User: A serine near the target's C-terminus offers both its side chain and its backbone to a nanobody's CDR2. The target is the bacterial small ribosomal subunit protein bS16.

Target sequence: MSVRIRLARHGRRKQPVYRIVVADSRSPRNGRFLEVIGSYNPQNNDEVRLDSGKLDAWVEKGAQPSETVHRLIRKISRPQS

Starting nanobody: QWQLVESGGGLVQAGGSLRLSCTASGRTFSTSGMGWYRQTAGNEREWVATIHTPSVIFYADSVKGRFTISRDNAKNTVYLQMNSLKPEDTAVYYCARPKGGIITPRQEYYWGQGTPVTVSS

Co-folded model of the target and the binder:
């Protein structure tokens, strides 16, 4: 079983919001997830939220962040002040 | 309440190595988002490295290939191995940990007191 951490689109309006989700890599492109661990609103990028404990636990079990998720994690890894 | 204690700083010749340690105390230890930062006189604090898990690690471009961040969860400790040190690496090095379990770009951090590193040529 191969597990990935990726963005999943959420919201049905013209302002999409993404969830950061853990999903089986063989899952079809439907919305089935194992767990939601965060959210990302592309307006401003001010609305990235990520559960650090869940991230640690899933990556420790072999989950692999997508390139986009990896970039988001890098962005929030720096203190703003 | 978290406490962060850095150690391992000192005076070293250019080309040398130092290993910094940051030990966290508190009820719950999570290394996700812990990192190292450095500050020279008259400058803003500069990000150096962050560890979320052993397989999700980030480095500033200025230290890639020379510095390695790691952790030991049994000791609640994060390390920074600094090799091939240069005079421009001279700074006070700080360990930092996000205050909350939900990481955001505007979150507050717990900071250590800092450990000075001087690299002489």
């Amino acid at each position: 079983m191969s597990v990935r951490i990726r963005l999943a689109r959420h919201g049905r309006r013209k302002q999409p919001v993404y969830r950061i989700v853990v999903a089986d890599s063989r899952s079809p492109r439907n919305g089935r997830f194992l767990e939601v661990i965060g959210s990302y609103n592309p307006q401003n990028n001010d609305e990235v939220r990520l559960d650090s404990g869940k991230l640690d636990a899933w990556v420790e079990k072999g989950a692999q962040p997508s390139e986009t998720v990896h970039r988001l994690i890098r962005k929030i890894s720096r203190p703003q002040s | 309440q978290w406490q962060l204690v850095e150690s391992g700083g000192g005076l070293v010749q250019a080309g040398g190595s130092l290993r910094l340690s940051c030990t966290a105390s508190g009820r719950t230890f999570s290394t996700s988002g812990m990192g190292w930062y450095r500050q020279t006189a008259g400058n803003e604090r500069e990000w150096v490295a962050t560890i979320h898990t052993p397989s999700v690690i980030f480095y500033a471009d200025s230290v890639k290939g020379r510095f390695t961040i790691s952790r030991d969860n049994a000791k609640n400790t994060v390390y920074l191995q600094m090799n091939s040190l240069k005079p421009e690496d001279t700074a006070v090095y700080y360990c930092a940990r996000p205050k909350g379990g939900i990481i955001t770009p505007r979150q507050e951090y717990y900071w250590g007191q800092g450990t000075p590193v001087t690299v002489s040529s």

How do they meet?

Reply: That serine is Ser77, with each chain numbered sequentially rather than by an antibody scheme. The binder's CDR2 lies across the target helices bearing Leu55, Val59, Ile73 and Ser77, while CDR3 runs along the target strand around Leu50. Every structure and effect here is a prediction, with no binding measurements behind it.

User: Trial 1 makes Val56Leu in CDR2 and Pro105Ile in CDR3. What happens?

Reply: Val56 touches target Val59, and Pro105 rests on target Val48 and Ile76. The pair is predicted to boost binding and becomes the template, the best design so far, on which further mutations are made. Leu56 reaches target Leu55 and Ile73 as well as Val59, while Ile105 shifts to target Lys75 and Gln80. Leucine may cover the hydrophobic patch more fully, though neither mutation is tested alone.

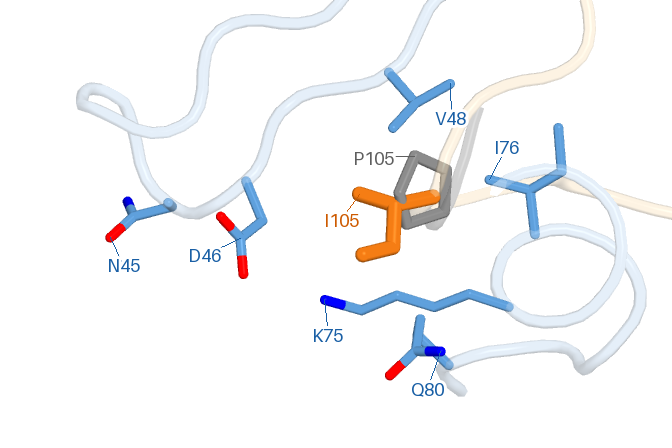
Pro105Ile near target Val48, Lys75, Ile76 and Gln80, with the old side chain gray, the new one orange and target residues blue. Here and below, any dashes link polar atoms that lie close in one sampled model; the discussion ignores those that don't recur across predictions.

User: Trial 2 combines Phe58Asp and Ile105Trp.

Reply: Phe58 in CDR2 lies against target His70, Ile73 and Arg74, and Ile105 against target Lys75 and Gln80. Together the mutations are predicted to diminish binding sharply. No reliable complex emerges, so it is only an inference that aspartate suits the helix face poorly or that tryptophan crowds its site.

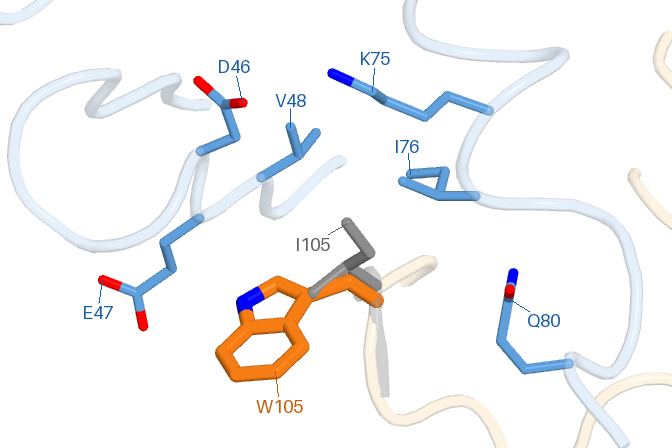
Ile105Trp near target Asp46, Val48, Lys75 and Ile76.

User: What about Ser32Tyr, in CDR1, for trial 3?

Reply: Ser32 hydrogen-bonds to target Asp56. Predicted binding is about unchanged, and the template stays. Tyr32 leans on target Ser52 and Asp56 without that bond, and binder Ile105 loses target Lys75. The added packing may roughly offset those losses.

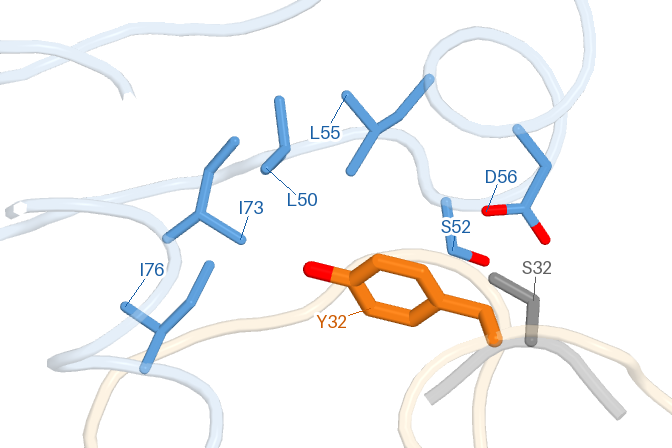
Ser32Tyr beside target Ser52, Leu55 and Asp56.

User: Trial 4 is His52Phe, in CDR2.

Reply: His52 touches target Ile73 and hydrogen-bonds to Ser77. The swap is predicted to leave binding much the same and is not kept. Phe52 contacts target Leu55 and Ile73 but cannot make that bond. Binder Thr50 also loses its bond to the target backbone, while binder Ser32 and Trp47 gain such bonds, so the changes seem to balance.

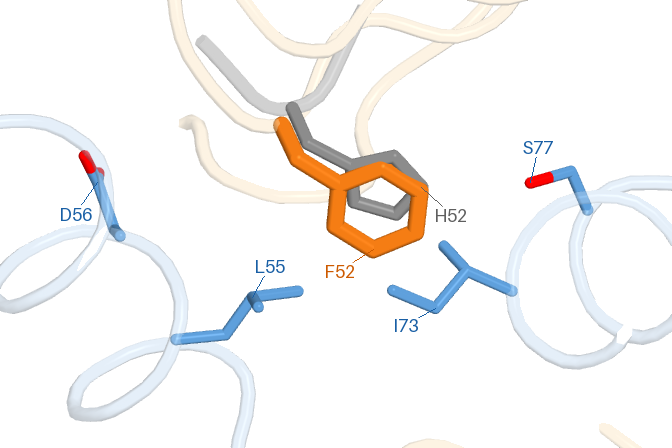
His52Phe among target Leu55, Ile73 and Ser77.

User: How does Ile102Arg fare in trial 5?

Reply: Ile102, in CDR3, lies along target Arg49, Leu50 and Asp51. Arginine is predicted to diminish binding. It gives up that packing and puts a positive charge near target Arg49, which probably repels it.

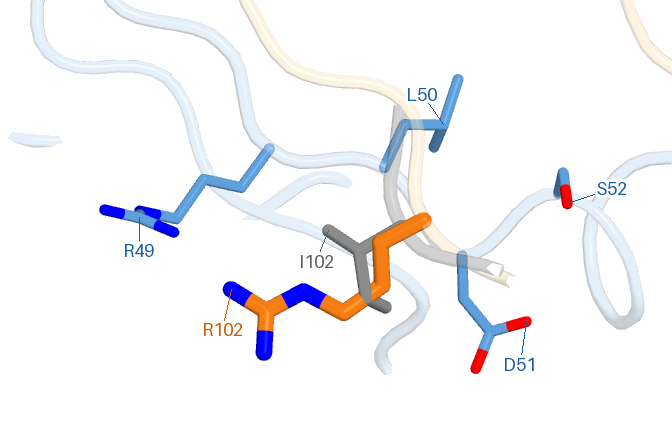
Ile102Arg beside target Arg49, Leu50 and Asp51.

User: Trial 6 pairs Ser32Gly with Phe58Asp.

Reply: In the template, Ser32 bonds to target Asp56, and Phe58 covers target His70, Ile73 and Arg74. This pair is predicted to diminish binding greatly. The Gly32 backbone bonds to target Ser52, and Asp58 forms a salt bridge with target Arg74 but leaves His70 and Ile73. Binder Trp47, Thr50 and Leu56 lose contacts too. A salt bridge seems a poor substitute for the ring, although glycine may share the blame.

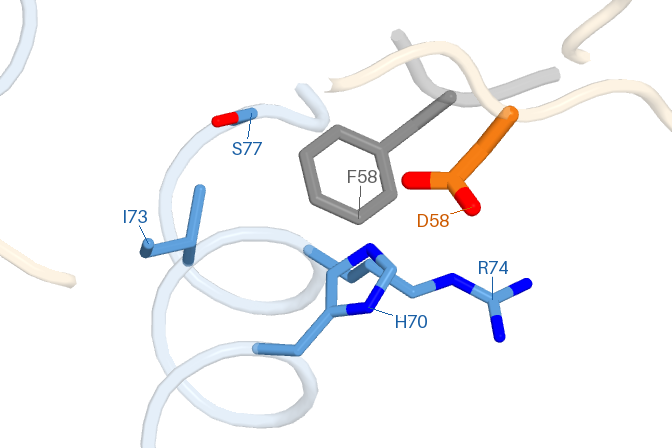
Phe58Asp facing target His70, Ile73 and Arg74.

User: Trial 7 changes CDR3 with Ile102Tyr, Thr104Asp and Tyr109Ile.

Reply: Ile102 lines the target strand from Arg49 to Asp51, Thr104 touches target Arg49, and Tyr109 meets target Pro79. The combination is predicted to diminish binding. Tyr102 keeps the strand contacts, but Asp104 only grazes target Val48 and Arg49, and Ile109 has no lasting partner. Lost packing at those two positions is a plausible cause.

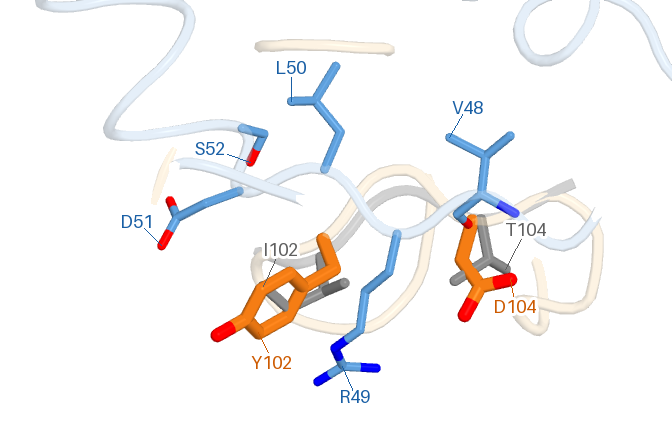
Ile102Tyr and Thr104Asp along target Val48, Arg49, Leu50 and Asp51.

User: And His52Asn with Thr104Met, in trial 8?

Reply: His52 engages target Ile73 and Ser77, while Thr104 sits on target Arg49. Replacing both is predicted to diminish binding severely. The nanobody has no dependable placement, so contacts cannot explain the result. Since phenylalanine is tolerated at binder position 52, losing the ring may matter, but methionine could also contribute.

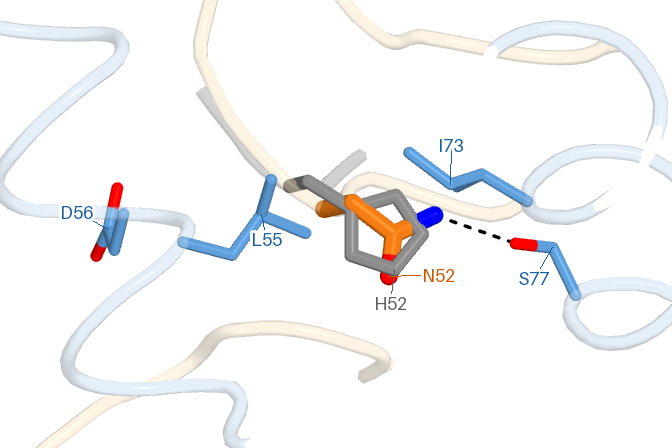
His52Asn near target Leu55, Ile73 and Ser77.

User: Trial 9 brings Phe58Gln and Ile105His.

Reply: Phe58 covers the target helix around Ile73, and Ile105 touches target Lys75 and Gln80. These mutations are predicted to diminish binding by a wide margin, and the bound arrangement is uncertain. Each variant so far with a polar residue in place of Phe58 fares very poorly, which suggests the ring matters, though each carries a second mutation.

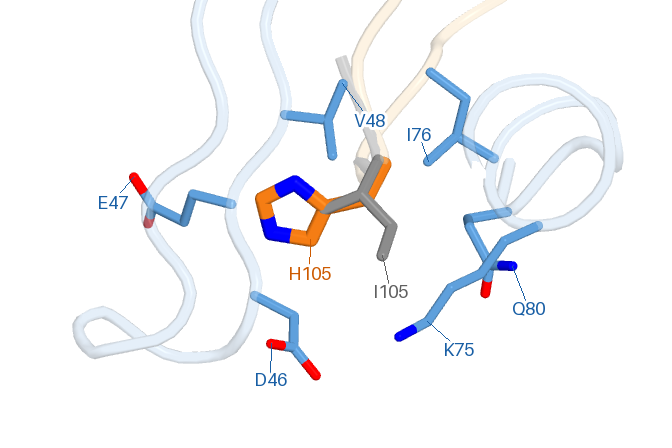
Ile105His near target Val48, Lys75, Ile76 and Gln80.

User: What does Ile105Leu do in trial 10?

Reply: Ile105 starts against target Lys75 and Gln80. Predicted binding holds about level, so the template keeps isoleucine. Leu105 touches target Asp46, Lys75 and Ile76, apparently exchanging one set of contacts for a comparable one.

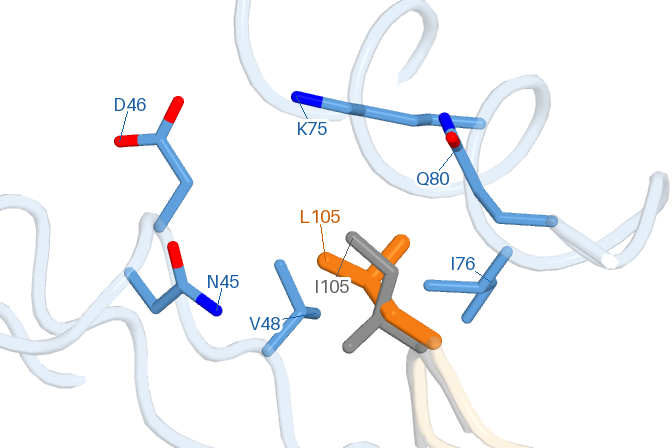
Ile105Leu among target Asp46, Lys75, Ile76 and Gln80.

User: Trial 11 makes Gly101Thr, Thr104Met and Ile105Glu, all in CDR3.

Reply: Gly101 bonds through its backbone to target Ser52, Thr104 touches target Arg49, and Ile105 meets target Lys75 and Gln80. The set is predicted to diminish binding. Thr101 contacts target Arg49 and Leu50 but loses the bonding to Ser52, and Glu105 merely brushes target Asn45 and Gln80. Binder Ile102 also sheds contacts. These losses seem to outweigh the gains of Met104, which makes a backbone bond with target Val48 and nestles among Asp46, Val48, Lys75 and Ile76.

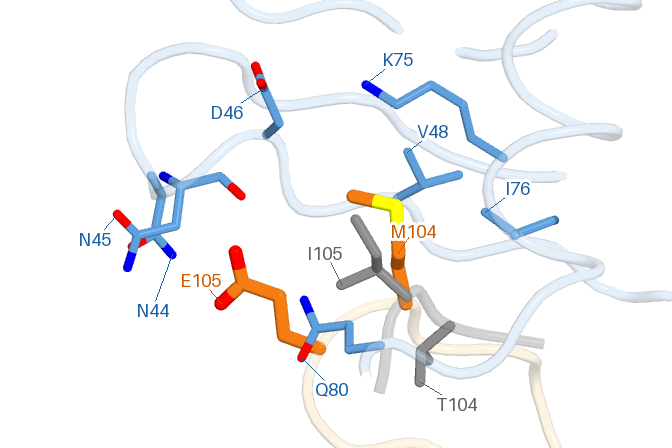
Thr104Met and Ile105Glu near target Asn45, Asp46, Val48, Lys75 and Ile76.

User: Trial 12 is Thr50Glu plus Ile102Trp.

Reply: Thr50, in CDR2, bonds to the backbone of target Ser77, and Ile102 lines the target strand. The two mutations are predicted to diminish binding. Glu50 bonds to target Ser77 but no longer to its backbone, while Trp102 retains the strand contacts. Elsewhere binder Leu56 trades target Val59 for His70, and binder Trp47 loses target Arg74. The larger side chains may shift the fit, but their separate effects are unclear.

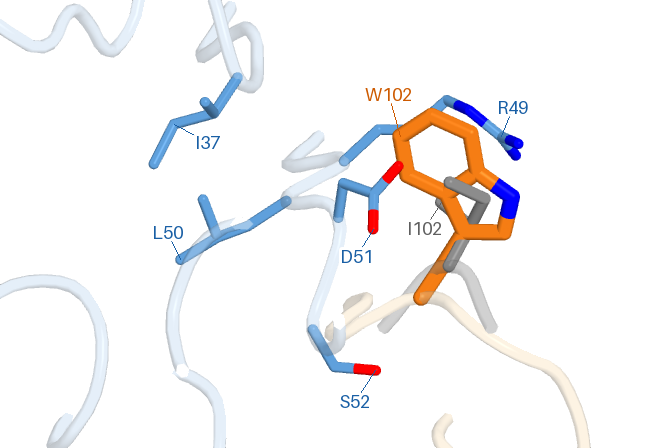
Ile102Trp beside target Arg49, Leu50 and Asp51.

User: What comes of Thr53Ser in trial 13?

Reply: Thr53, in CDR2, rests on target Asp56 and Val59. Serine is predicted to boost binding and joins the template. It keeps both contacts and adds a hydrogen bond to target Asp56. Binder Ser32 gains a bond to the backbone of target Ser52, and binder Pro54 now meets target Glu60. Removing the methyl group may let the loop settle closer and orient the hydroxyl better.

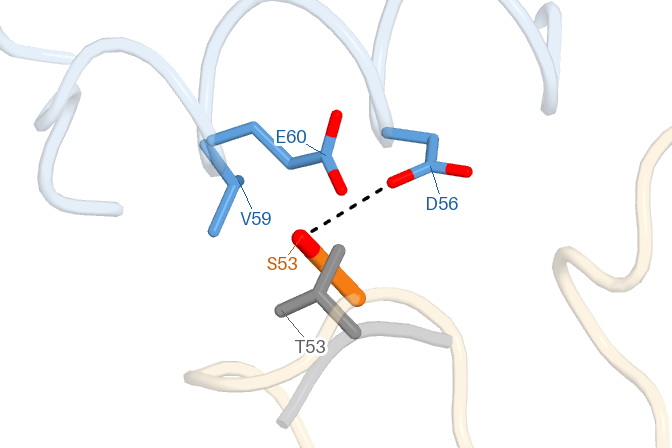
Thr53Ser facing target Asp56, Val59 and Glu60.

User: Trial 14 is Tyr109Glu.

Reply: In this template, Tyr109 of CDR3 only skims target Ile76 and Ser77. Glutamate is predicted to diminish binding drastically, leaving no trustworthy bound structure. Such light contacts do not explain so large an effect. The tyrosine may support the loop's shape, or a negative charge may be unwelcome there.

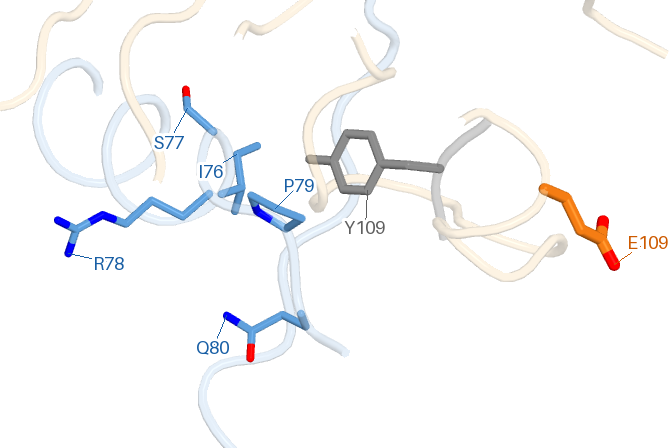
Tyr109Glu, laid onto the earlier design's pose, near target Ile76, Ser77 and Pro79.

User: How about Thr50Tyr and Arg106Leu, in trial 15?

Reply: Thr50 bonds to the backbone of target Ser77, while Arg106 in CDR3 hardly reaches target Gln80. This variant is predicted to diminish binding. Tyr50 touches target Ser77 without the bond, Leu106 finds no stable contact, and binder Ser32 loses contacts with target Ser52 and Asp56. Tyrosine may be too bulky here, though its effect is not isolated.

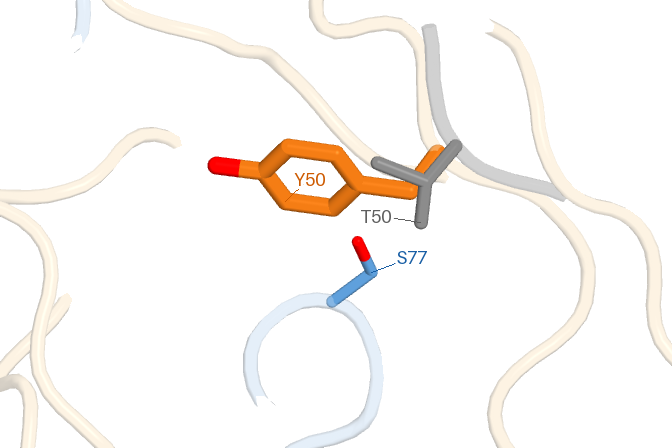
Thr50Tyr beside target Ser77.

User: Trial 16 combines Ser53Lys, Thr104Trp and Arg106Gln.

Reply: Ser53 bonds to target Asp56 and touches Val59, Thr104 contacts target Arg49, and Arg106 grazes target Gln80. The trio is predicted to diminish binding heavily, and no clear binding mode remains. Lysine would complement the nearby acidic residues in charge, but it or the tryptophan may be too large.

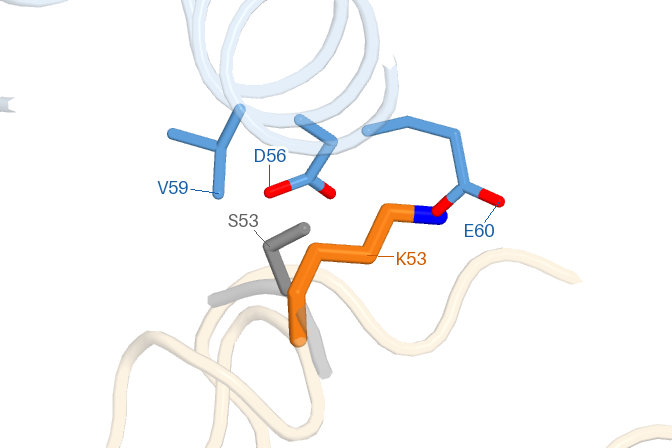
Ser53Lys near target Asp56, Val59 and Glu60.

User: Trial 17 combines His52Trp, Pro54Glu and Ile105Leu.

Reply: His52 touches target Leu55 and Ile73 and bonds to Ser77, Pro54 rests on target Glu60, and Ile105 on target Lys75. Together these are predicted to boost binding, and all enter the template. Trp52 keeps the bond while spanning target Ser52, Leu55, Ile73 and Ile76. Glu54 bonds through its backbone to target Glu60, despite their like charges, and Leu105 contacts target Asp46, Val48, Lys75 and Ile76. Since Ile105Leu alone is neutral on an earlier template, the gain may come from CDR2, where tryptophan offers both a broad ring and a hydrogen-bond donor, and replacing proline frees a backbone NH.

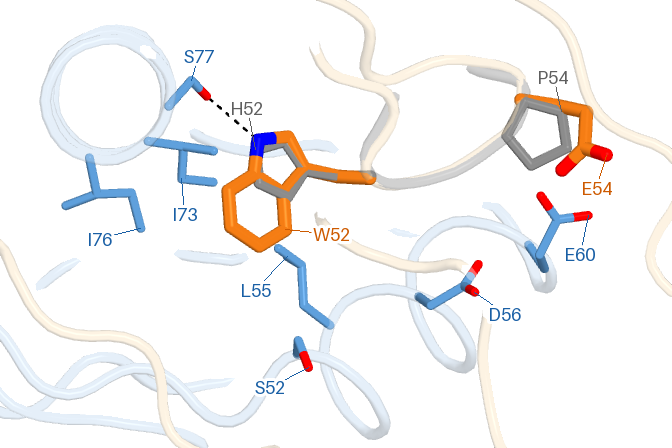
His52Trp and Pro54Glu among target Leu55, Glu60, Ile73, Ile76 and Ser77.

User: Which design is best overall?

Reply: The trial 17 design, which differs from the start by His52Trp, Thr53Ser, Pro54Glu, Val56Leu and Pro105Leu. Together they are predicted to boost binding greatly, and the interface is modelled with confidence.

Its sequence: QWQLVESGGGLVQAGGSLRLSCTASGRTFSTSGMGWYRQTAGNEREWVATIWSESLIFYADSVKGRFTISRDNAKNTVYLQMNSLKPEDTAVYYCARPKGGIITLRQEYYWGQGTPVTVSS

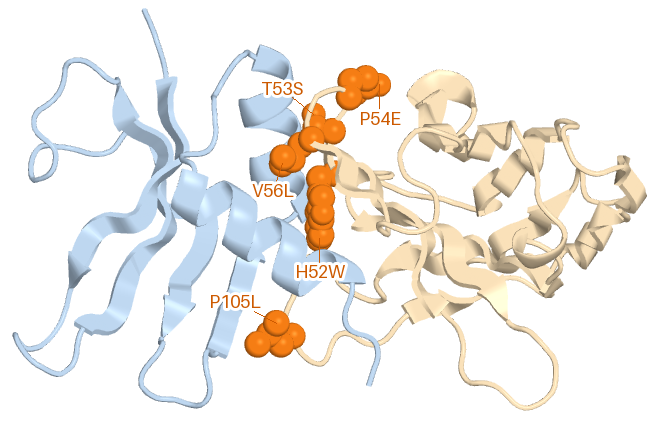
The whole final complex, with the target pale blue, the binder pale orange and side chains that differ from the start as orange spheres.

User: What does this target want from a binder?

Reply: The predictions favor hydrophobic cover over the target helices around Leu55, Val59 and Ile73, supplied by binder Trp52, Leu56 and Phe58. Beside that patch they favor small hydroxyl side chains, with Thr50 bonding to target Ser77 and Ser53 to target Asp56 and Glu60. The framework adds salt bridges, from Arg71 to those same acids and from Asp61 to target Arg74.

In CDR3, the favored design bonds the backbones of Gly101 and Ile103 to target Ser52 and Leu50, lays Ile102 along the strand, and puts an aliphatic side chain at position 105 near target Lys75 and Ile76.

The predictions argue against arginine at binder position 102, next to target Arg49, and against glutamate at binder position 109. Less certainly, because those mutations come in combinations, they disfavor polar replacements for binder Phe58, large side chains at positions 50 and 53, and giving up Gly101.